The target is a STAS domain-containing protein, or possibly one domain of it: MVQYLNQQLVVSGKIDFENAEQQYQAGLAIIKKQQSFPLVVDLTELEHGSTLALAVLVQWLRETPKNTGLHFKNVPEKMLKIIQACHLQDDLQMI

The starting nanobody, numbered sequentially along its chain, was: QVQLVESGGGLVQPGRSLRLSCAASGYKFDFLLMAWYRQAPGKQRELVASIFITGTTYYADSVKGRFTISRDNGKNTVYLQMNSLKPEDTAVYYCNVFGGDYWGQGTQVTVSS

Predicted starting complex, target first:
């Protein structure tokens, strides 16, 4: 589930093959409404940091000014390993 | 903006194979998750398979075990090996980046006796 709460983009539950497109579009709609950046993306309740979940996050980032408009909070440990394997550590601002 | 060119479609008999290719160019984030979609006449476009930049793959149940997605990151090229083709696989096949809103012309696959 993707929601705008407390001025943050909140991601909860799982992102899988069946829902990834729907979740991406939901977050994109929130991002497109933003008047200023950065927007904090809160991953505390994200289940199973997967390659699909990372692909969604990165594609959201791609849609922000200069590809730098998102700051990622509470990135799951499994997703950190995927980020390292993709050499994306310098492309993602993690807080 | 990403540029995508599909090729390799054709007319084949049931049980035969085809290999589709997709040449891509664009920004580096665009290549993180690449996918093949298909659209049969009168139906919505559906996701067939996807492949993450590190090689992890996902498949729709209807093609699992018959289709293999692969990629060559050095060439920014994605492939779909389609084995044991069935008439219900008949469609225009498109490749795209995940989240992309540009669609090329695709490549027609027709499976018919």

All structures and binding effects described here were predicted by computer, not measured.

The first candidate carried T56→S and Y58→H in the binder's CDR2. T56 had only grazed the target's T51, while Y58 had packed against the target's F17 and L52 and hydrogen-bonded to T51. The pair was predicted to weaken binding. S56 still grazed T51, but H58 kept only F17, so the smaller ring's shorter reach may have been the cost. The starting sequence remained the best design so far.

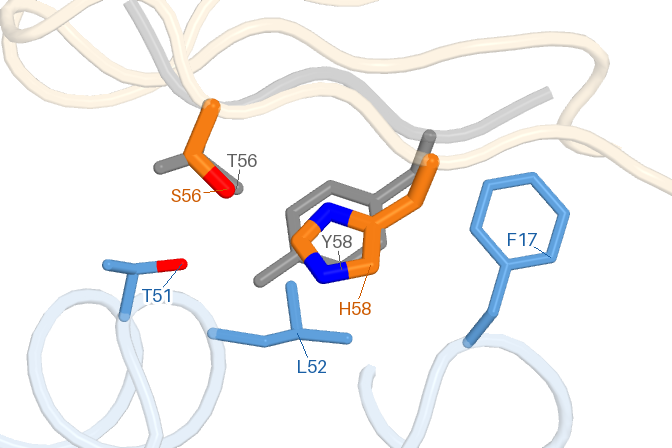
Y58→H and T56→S near the target's F17, T51 and L52, with old side chains gray, new ones orange and target residues blue. Dashes in these pictures mark polar contacts in a single prediction; the text goes by what most predictions agree on, which may be fewer bonds.

Next came Y27→D in CDR1 and I53→T in CDR2. The tyrosine had rested against the target's R62, and the isoleucine had brushed its C86. This candidate came out ahead in the prediction. D27 formed a salt bridge with R62, T53 packed against C86, and the binder's F98 gained contact with the target's Q59. A carboxylate is a natural partner for arginine, though either mutation could have supplied the gain. Both were carried forward in the new best design so far.

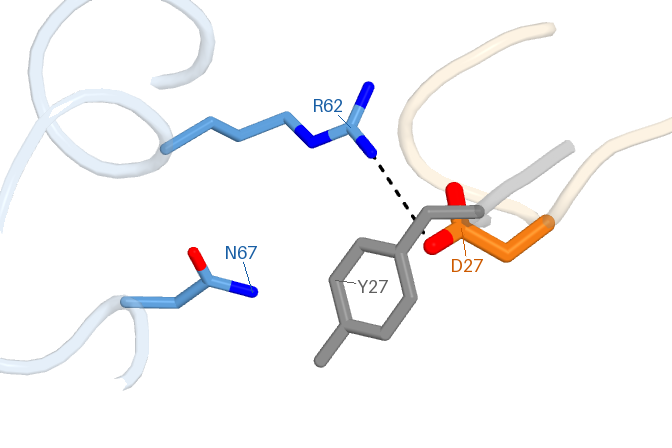
Y27→D with the target's R62 and N67.

T54→L and Y58→N in CDR2 were then combined with G99→L in CDR3. T54 had lightly touched the target's T51, A85 and C86, Y58 had spanned F17, T51 and L52, and G99 had skimmed Y24. Predicted affinity was much lower. L54 packed on A85 and C86, and L99 on E21, Y24, V56 and Q59, but N58 held only F17 and the binder's F98 lost E21 and Y24. The added bulk at position 99 seemed partly to displace its neighbor.

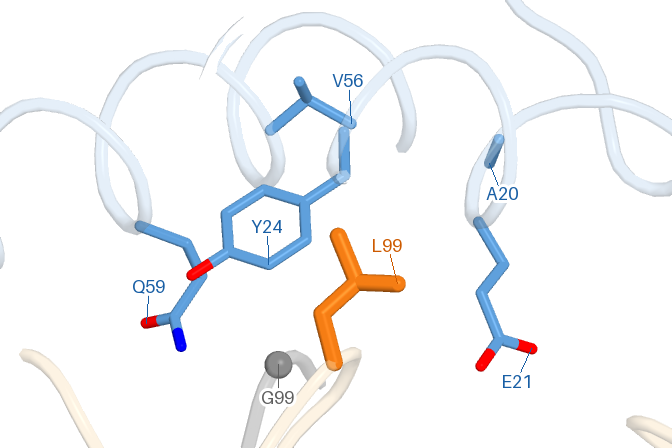
G99→L among the target's A20, E21, Y24, V56 and Q59.

Another candidate took just T54→L and Y58→N, again replacing the threonine near the target's A85 and C86 and the tyrosine on F17, T51 and L52. It was predicted to bind worse than the best design so far. L54 again packed on A85 and C86, and N58 only on F17, suggesting that the leucine could not make up for the missing ring. The loss was smaller without G99→L, so that mutation appeared unhelpful in this particular combination.

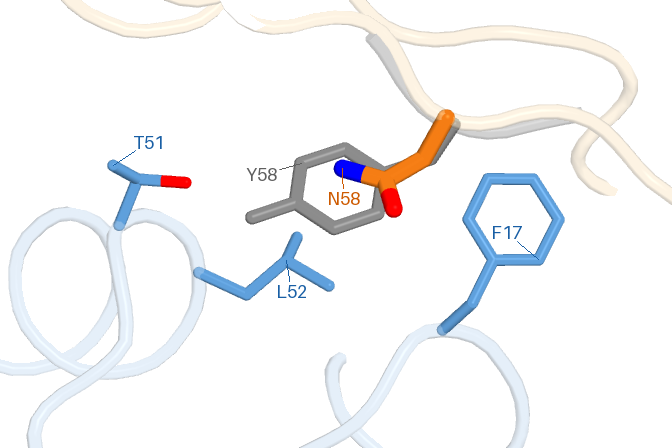
Y58→N beside the target's F17, T51 and L52.

D27→K, F52→N and T54→N changed the aspartate paired with the target's R62, the CDR2 phenylalanine lying on T51, I82 and C86, and the threonine at the edge of that patch. The candidate fell far behind in the prediction, with no reliable bound arrangement. Lysine could have repelled R62, and asparagine was probably a poor substitute for a large ring on a mostly nonpolar surface.

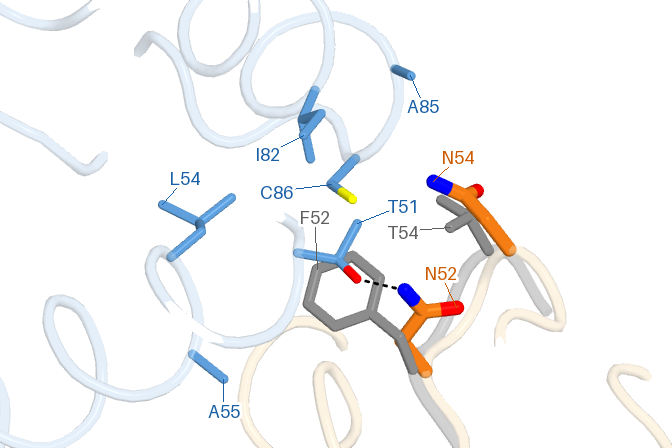
F52→N and T54→N near the target's T51, I82, A85 and C86.

F52→N was also paired with S50→F in CDR2. The serine had made only glancing contact with the target's F17 and L52, while the binder's F52 had covered T51, I82 and C86. Binding was predicted to weaken sharply, and the nanobody could not be placed with confidence. A ring at position 50 apparently could not stand in for the one removed, and may have caused crowding of its own.

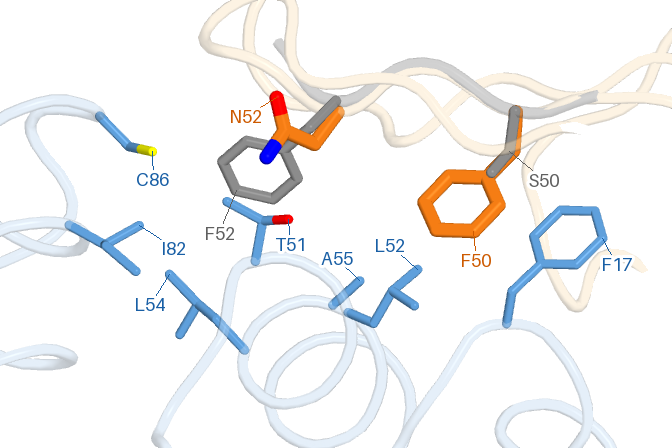
F52→N and S50→F, laid onto the earlier design's pose, near the target's F17, T51, L52, I82 and C86.

The following candidate joined F29→L and L32→P in CDR1 with G99→L. F29 had packed against the target's V58, R62, L88 and D91, L32 against A55, V58 and L88, and G99 had skimmed Y24. Predicted affinity dropped steeply, and no dependable complex emerged. Proline restricts the backbone and lacks an amide hydrogen, so it may have distorted CDR1, although its effect was not isolated.

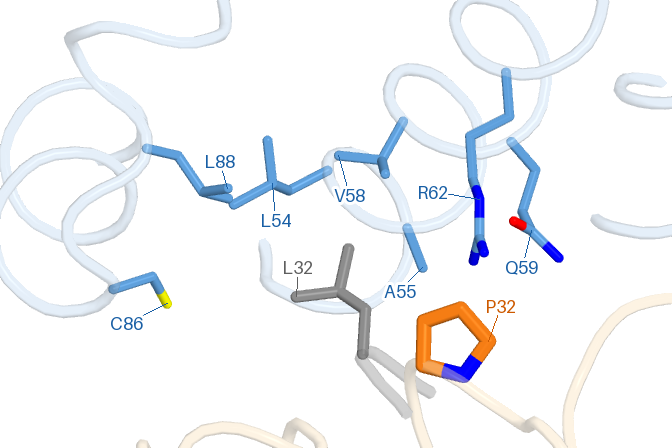
L32→P near the target's A55, V58 and L88.

D27→Y, F29→L and T54→I together altered the salt bridge to the target's R62, the ring on V58, R62, L88 and D91, and the light touch on T51, A85 and C86. This candidate was predicted to bind far worse, and its position on the target was uncertain. Losing the charge pair may have contributed, but the starting design had managed with Y27, so that was unlikely to be the whole explanation.

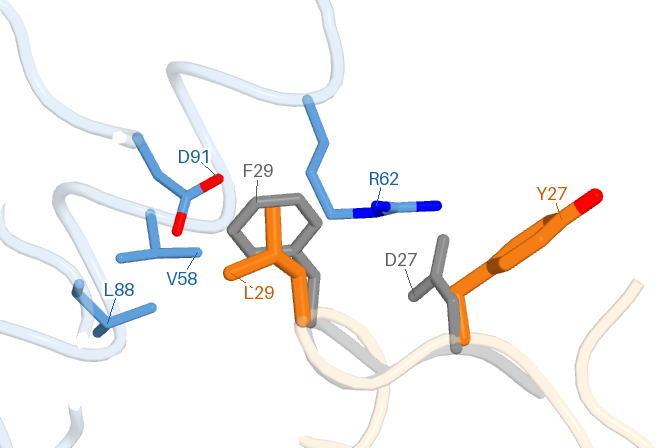
F29→L and D27→Y by the target's V58, R62, L88 and D91.

Two CDR1 mutations, D27→E and L33→T, replaced the partner of the target's R62 and a leucine packed on its L52 and A55. They were predicted to weaken binding greatly, leaving no trustworthy pose. Glutamate preserved the charge, which made the smaller, more polar threonine the likelier cause, though the acid's extra length could also have mattered.

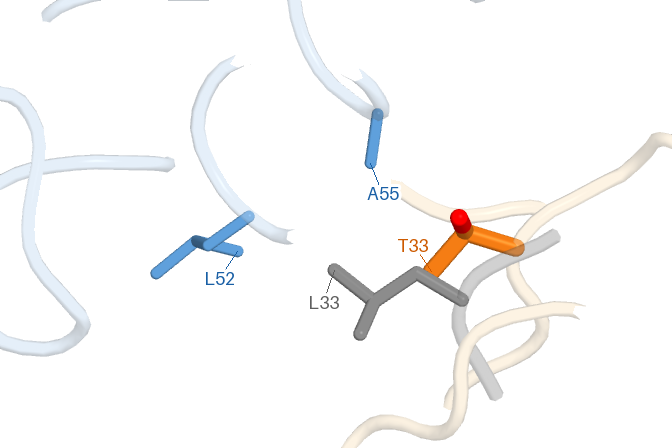
L33→T next to the target's L52 and A55.

F29→Y, Y58→Q and F98→M changed an aromatic residue in each CDR. F29 had lain on the target's V58, R62, L88 and D91, Y58 on F17, T51 and L52, and F98 across A20, E21, Y24, A55, V56 and Q59. The candidate came out far behind in the prediction. Y29 gained a hydrogen bond to D91 but left V58, Q58 lacked the bond to T51, and M98 retained only A20. Flexible methionine seemed unable to cover the broad surface that the ring had occupied.

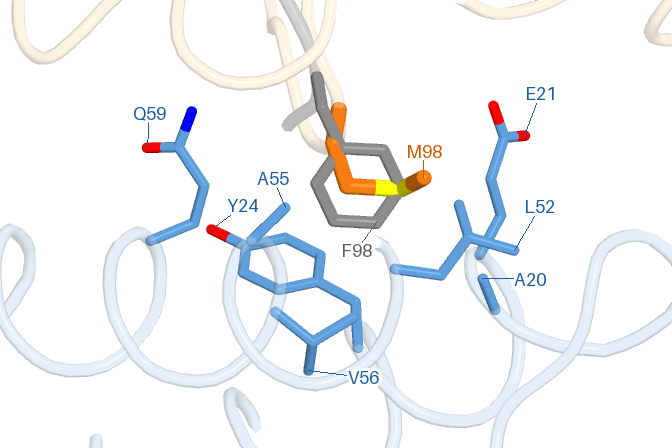
F98→M facing the target's A20, E21, Y24, A55, V56 and Q59.

Leucine then went into three positions, through F29→L, F31→L and G99→L. F29 had packed on the target's V58, R62, L88 and D91, F31 in CDR1 had made no steady contact, and G99 had skimmed Y24. The combination was predicted to strengthen binding, and it became the best design so far. L29 kept V58, R62 and D91, L31 made no lasting contact, and L99 packed on E21, Y24, V56 and Q59. The binder's K28 gained packing on L88 and a hydrogen bond to the backbone of H87, while its Y58 gave up T51 and L52.

Broader coverage by CDR3 and a resettled CDR1 plausibly explained the gain. Yet F29→L and G99→L had both appeared in candidates that fell behind, so their value probably depended on the accompanying residues, and no single mutation could be credited.

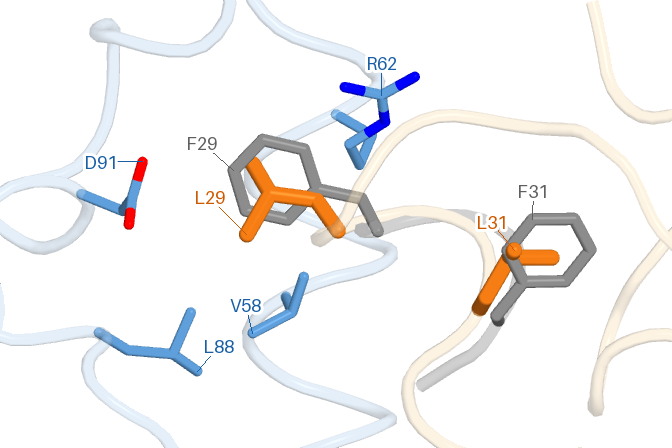
F29→L and F31→L with the target's V58, R62, L88 and D91.

On this new background, Y58→D and F98→Y were tried. The binder's Y58 had packed on the target's F17, and F98 now sat on F17, A20 and L52. Predicted affinity was far lower. D58 still touched F17, but Y98 and the binder's S50 both lost it. A charge and an added hydroxyl may have suited this hydrophobic patch poorly, since polar groups shed water at a cost.

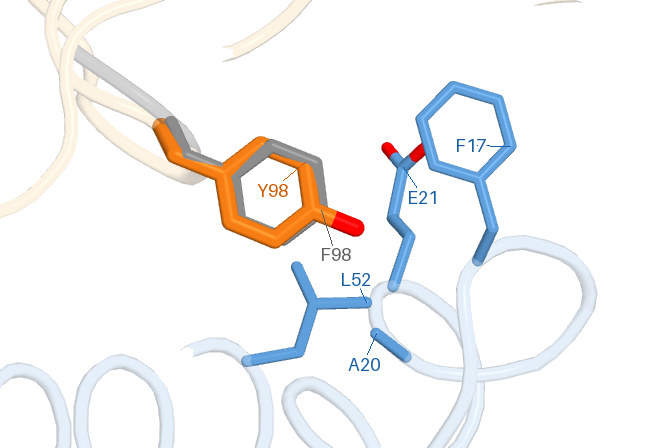
F98→Y among the target's F17, A20, E21 and L52.

The next set was T57→A and Y58→N in CDR2 with G100→S in CDR3. Of the old residues, only Y58 had a steady contact, with the target's F17. The candidate was predicted to bind much worse. A57 made no steady contact, S100 grazed Q59, and N58 stayed on F17, but the binder's S50 and F98 left F17 and the D27 salt bridge to R62 disappeared. The tyrosine may have helped seat its neighbors, although the distant loss had no clear cause.

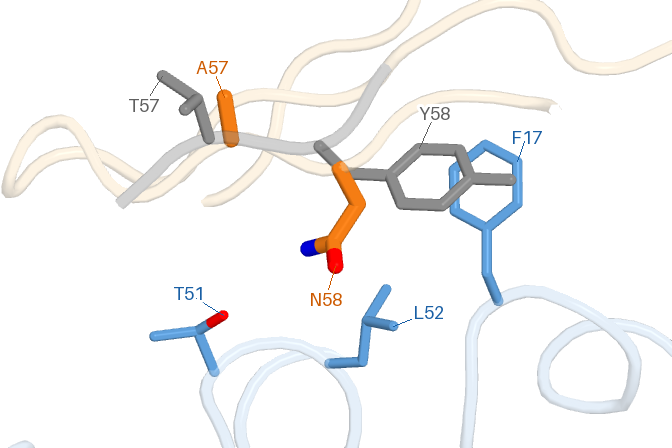
Y58→N and T57→A near the target's F17, T51 and L52.

K28→I in CDR1 accompanied Y58→N and G100→S in another candidate. K28 had formed a salt bridge with the target's D91, bonded to the H87 backbone and packed on L88; Y58 had rested on F17, and G100 had lacked a steady partner. These mutations were predicted to weaken binding substantially. I28, unable to offer charge or a side-chain hydrogen bond, made no steady contact, and the binder's D27 and L29 both lost R62. N58 and S100 behaved as before, and since they had already featured in a large loss, the lysine's share was unclear.

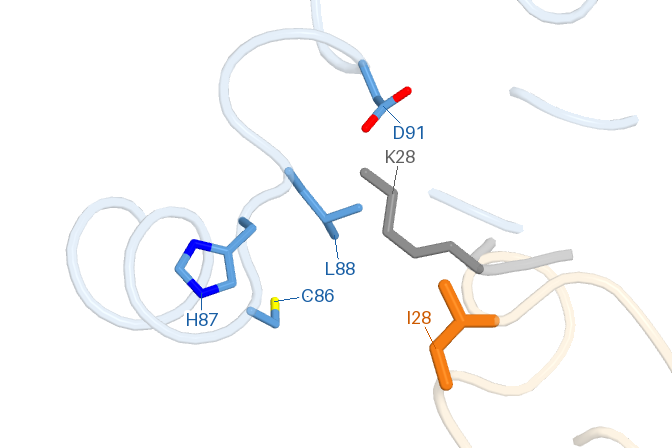
K28→I beside the target's H87, L88 and D91.

L33→S, S50→G and F52→M altered the binder residues that had packed on the target's L52 and A55, on F17, and on T51, I82 and C86, respectively. In the prediction, this candidate ended up far behind. The nanobody shifted, with S33 just brushing A55, G50 making no steady contact and M52 moving onto the target's L52. The binder's D27 also lost its bridge to R62. The original side chains had probably fixed the nanobody's position through their shape as well as their hydrophobicity.

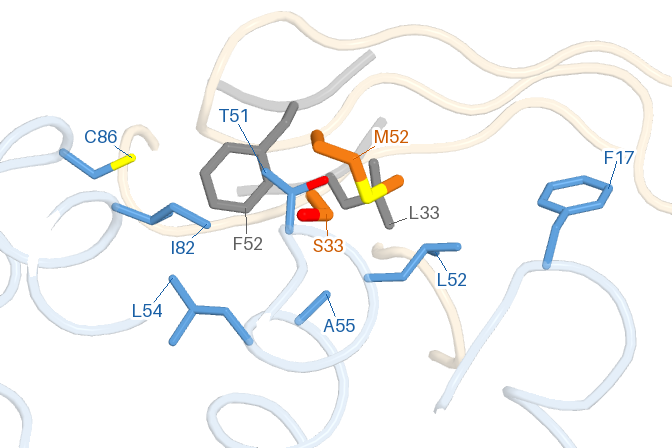
F52→M and L33→S near the target's T51, L52, A55, I82 and C86.

T54→I and Y58→G followed. T54 by now packed on the target's A85 and C86, and Y58 on F17. Predicted affinity fell a long way. I54 reached the same partners as threonine, while G58 scarcely met F17 and the binder's F98 lost it too. Stripping away the ring over F17 was the more evident explanation.

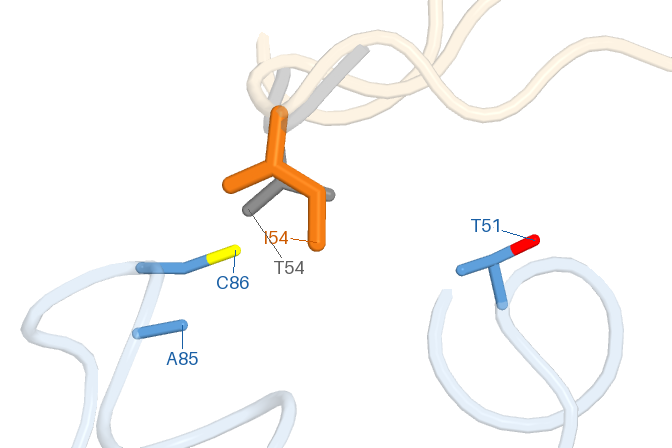
T54→I by the target's T51, A85 and C86.

T54→I was next combined with L29→Q and L33→Y. T54 had lain on the target's A85 and C86, L29 on V58, R62 and D91, and L33 on L52 and A55. The candidate was predicted to bind far worse and had no convincing docked structure. Glutamine may have been too polar beside V58, and tyrosine too large for the space at position 33.

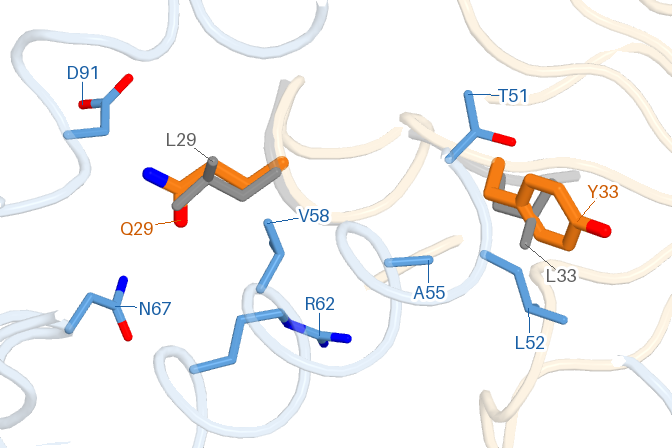
L29→Q and L33→Y near the target's L52, A55, V58, R62 and D91.

L33→D, Y58→T and F98→Y replaced the leucine on the target's L52 and A55, the tyrosine on F17, and the phenylalanine on F17, A20 and L52. They were predicted to weaken binding severely, and the binding mode was left unresolved. Each brought a polar group close to the nonpolar surface around F17 and L52, where the aspartate's charge would probably have been especially costly to bury.

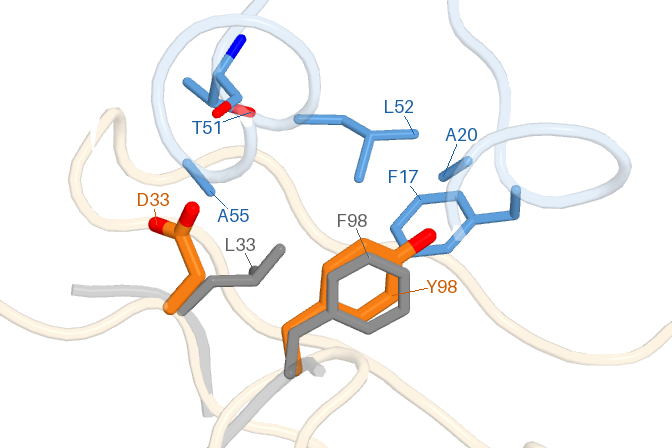
F98→Y and L33→D, laid onto the earlier design's pose, near the target's F17, A20, L52 and A55.

L29→Y and T56→Q changed the leucine on the target's V58, R62 and D91 and the threonine that grazed T51. This candidate came out behind in the prediction. Y29 kept the leucine's partners, added L88 and hydrogen-bonded to D91, while Q56 packed on T51. However, the binder's K28 lost H87 and L88, and F98 lost F17. The larger ring may have gained its contacts at the lysine's expense.

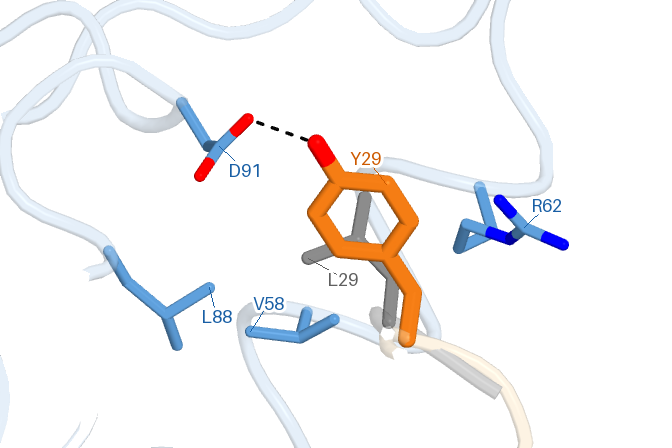
L29→Y among the target's V58, R62, L88 and D91.

The best design overall carried Y27→D, F29→L, F31→L, I53→T and G99→L. It was predicted to bind far better than the starting nanobody, with a confidently modelled interface.

Its sequence was: QVQLVESGGGLVQPGRSLRLSCAASGDKLDLLLMAWYRQAPGKQRELVASIFTTGTTYYADSVKGRFTISRDNGKNTVYLQMNSLKPEDTAVYYCNVFLGDYWGQGTQVTVSS

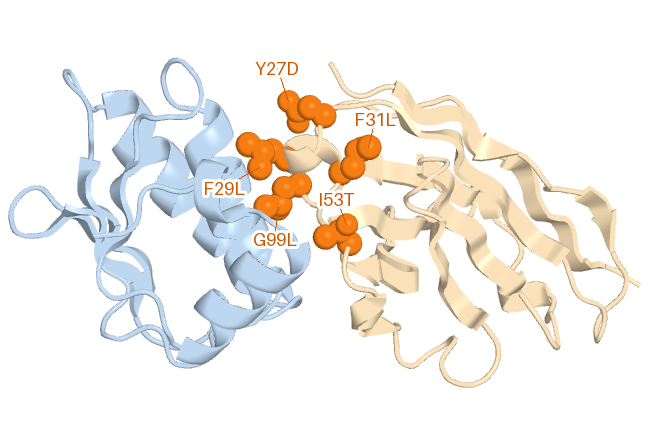
The final complex, with the target pale blue, the binder pale orange and side chains that differ from the start as orange spheres.

For this largely helical site, the predictions favored hydrophobic packing with matched charges beside it. The binder's L33 covered the target's L52 and A55, and its F52 covered T51, I82 and C86. Y58 and F98, helped by L47 and S50, gathered around the target's F17. Every candidate that replaced L33, F52, Y58 or F98 fell behind, though always with other mutations present. Leucines at binder positions 29 and 32 suited the surface around the target's V58, and L99 extended across E21, Y24, V56 and Q59 in the right combination. The favored charges were acidic D27 and D30 facing the target's R62, and basic K28 facing D91.

The predictions argued against shrinking or adding polarity to the main hydrophobic side chains at 33, 52, 58 and 98, and against tyrosine at 33, proline at 32 or removing the charge pairs. Larger residues at 54 and tyrosine at 29 appeared only in candidates that fell behind, even when they added contacts. What the predictions favored was new packing that left the existing hydrophobic anchors and salt bridges in place.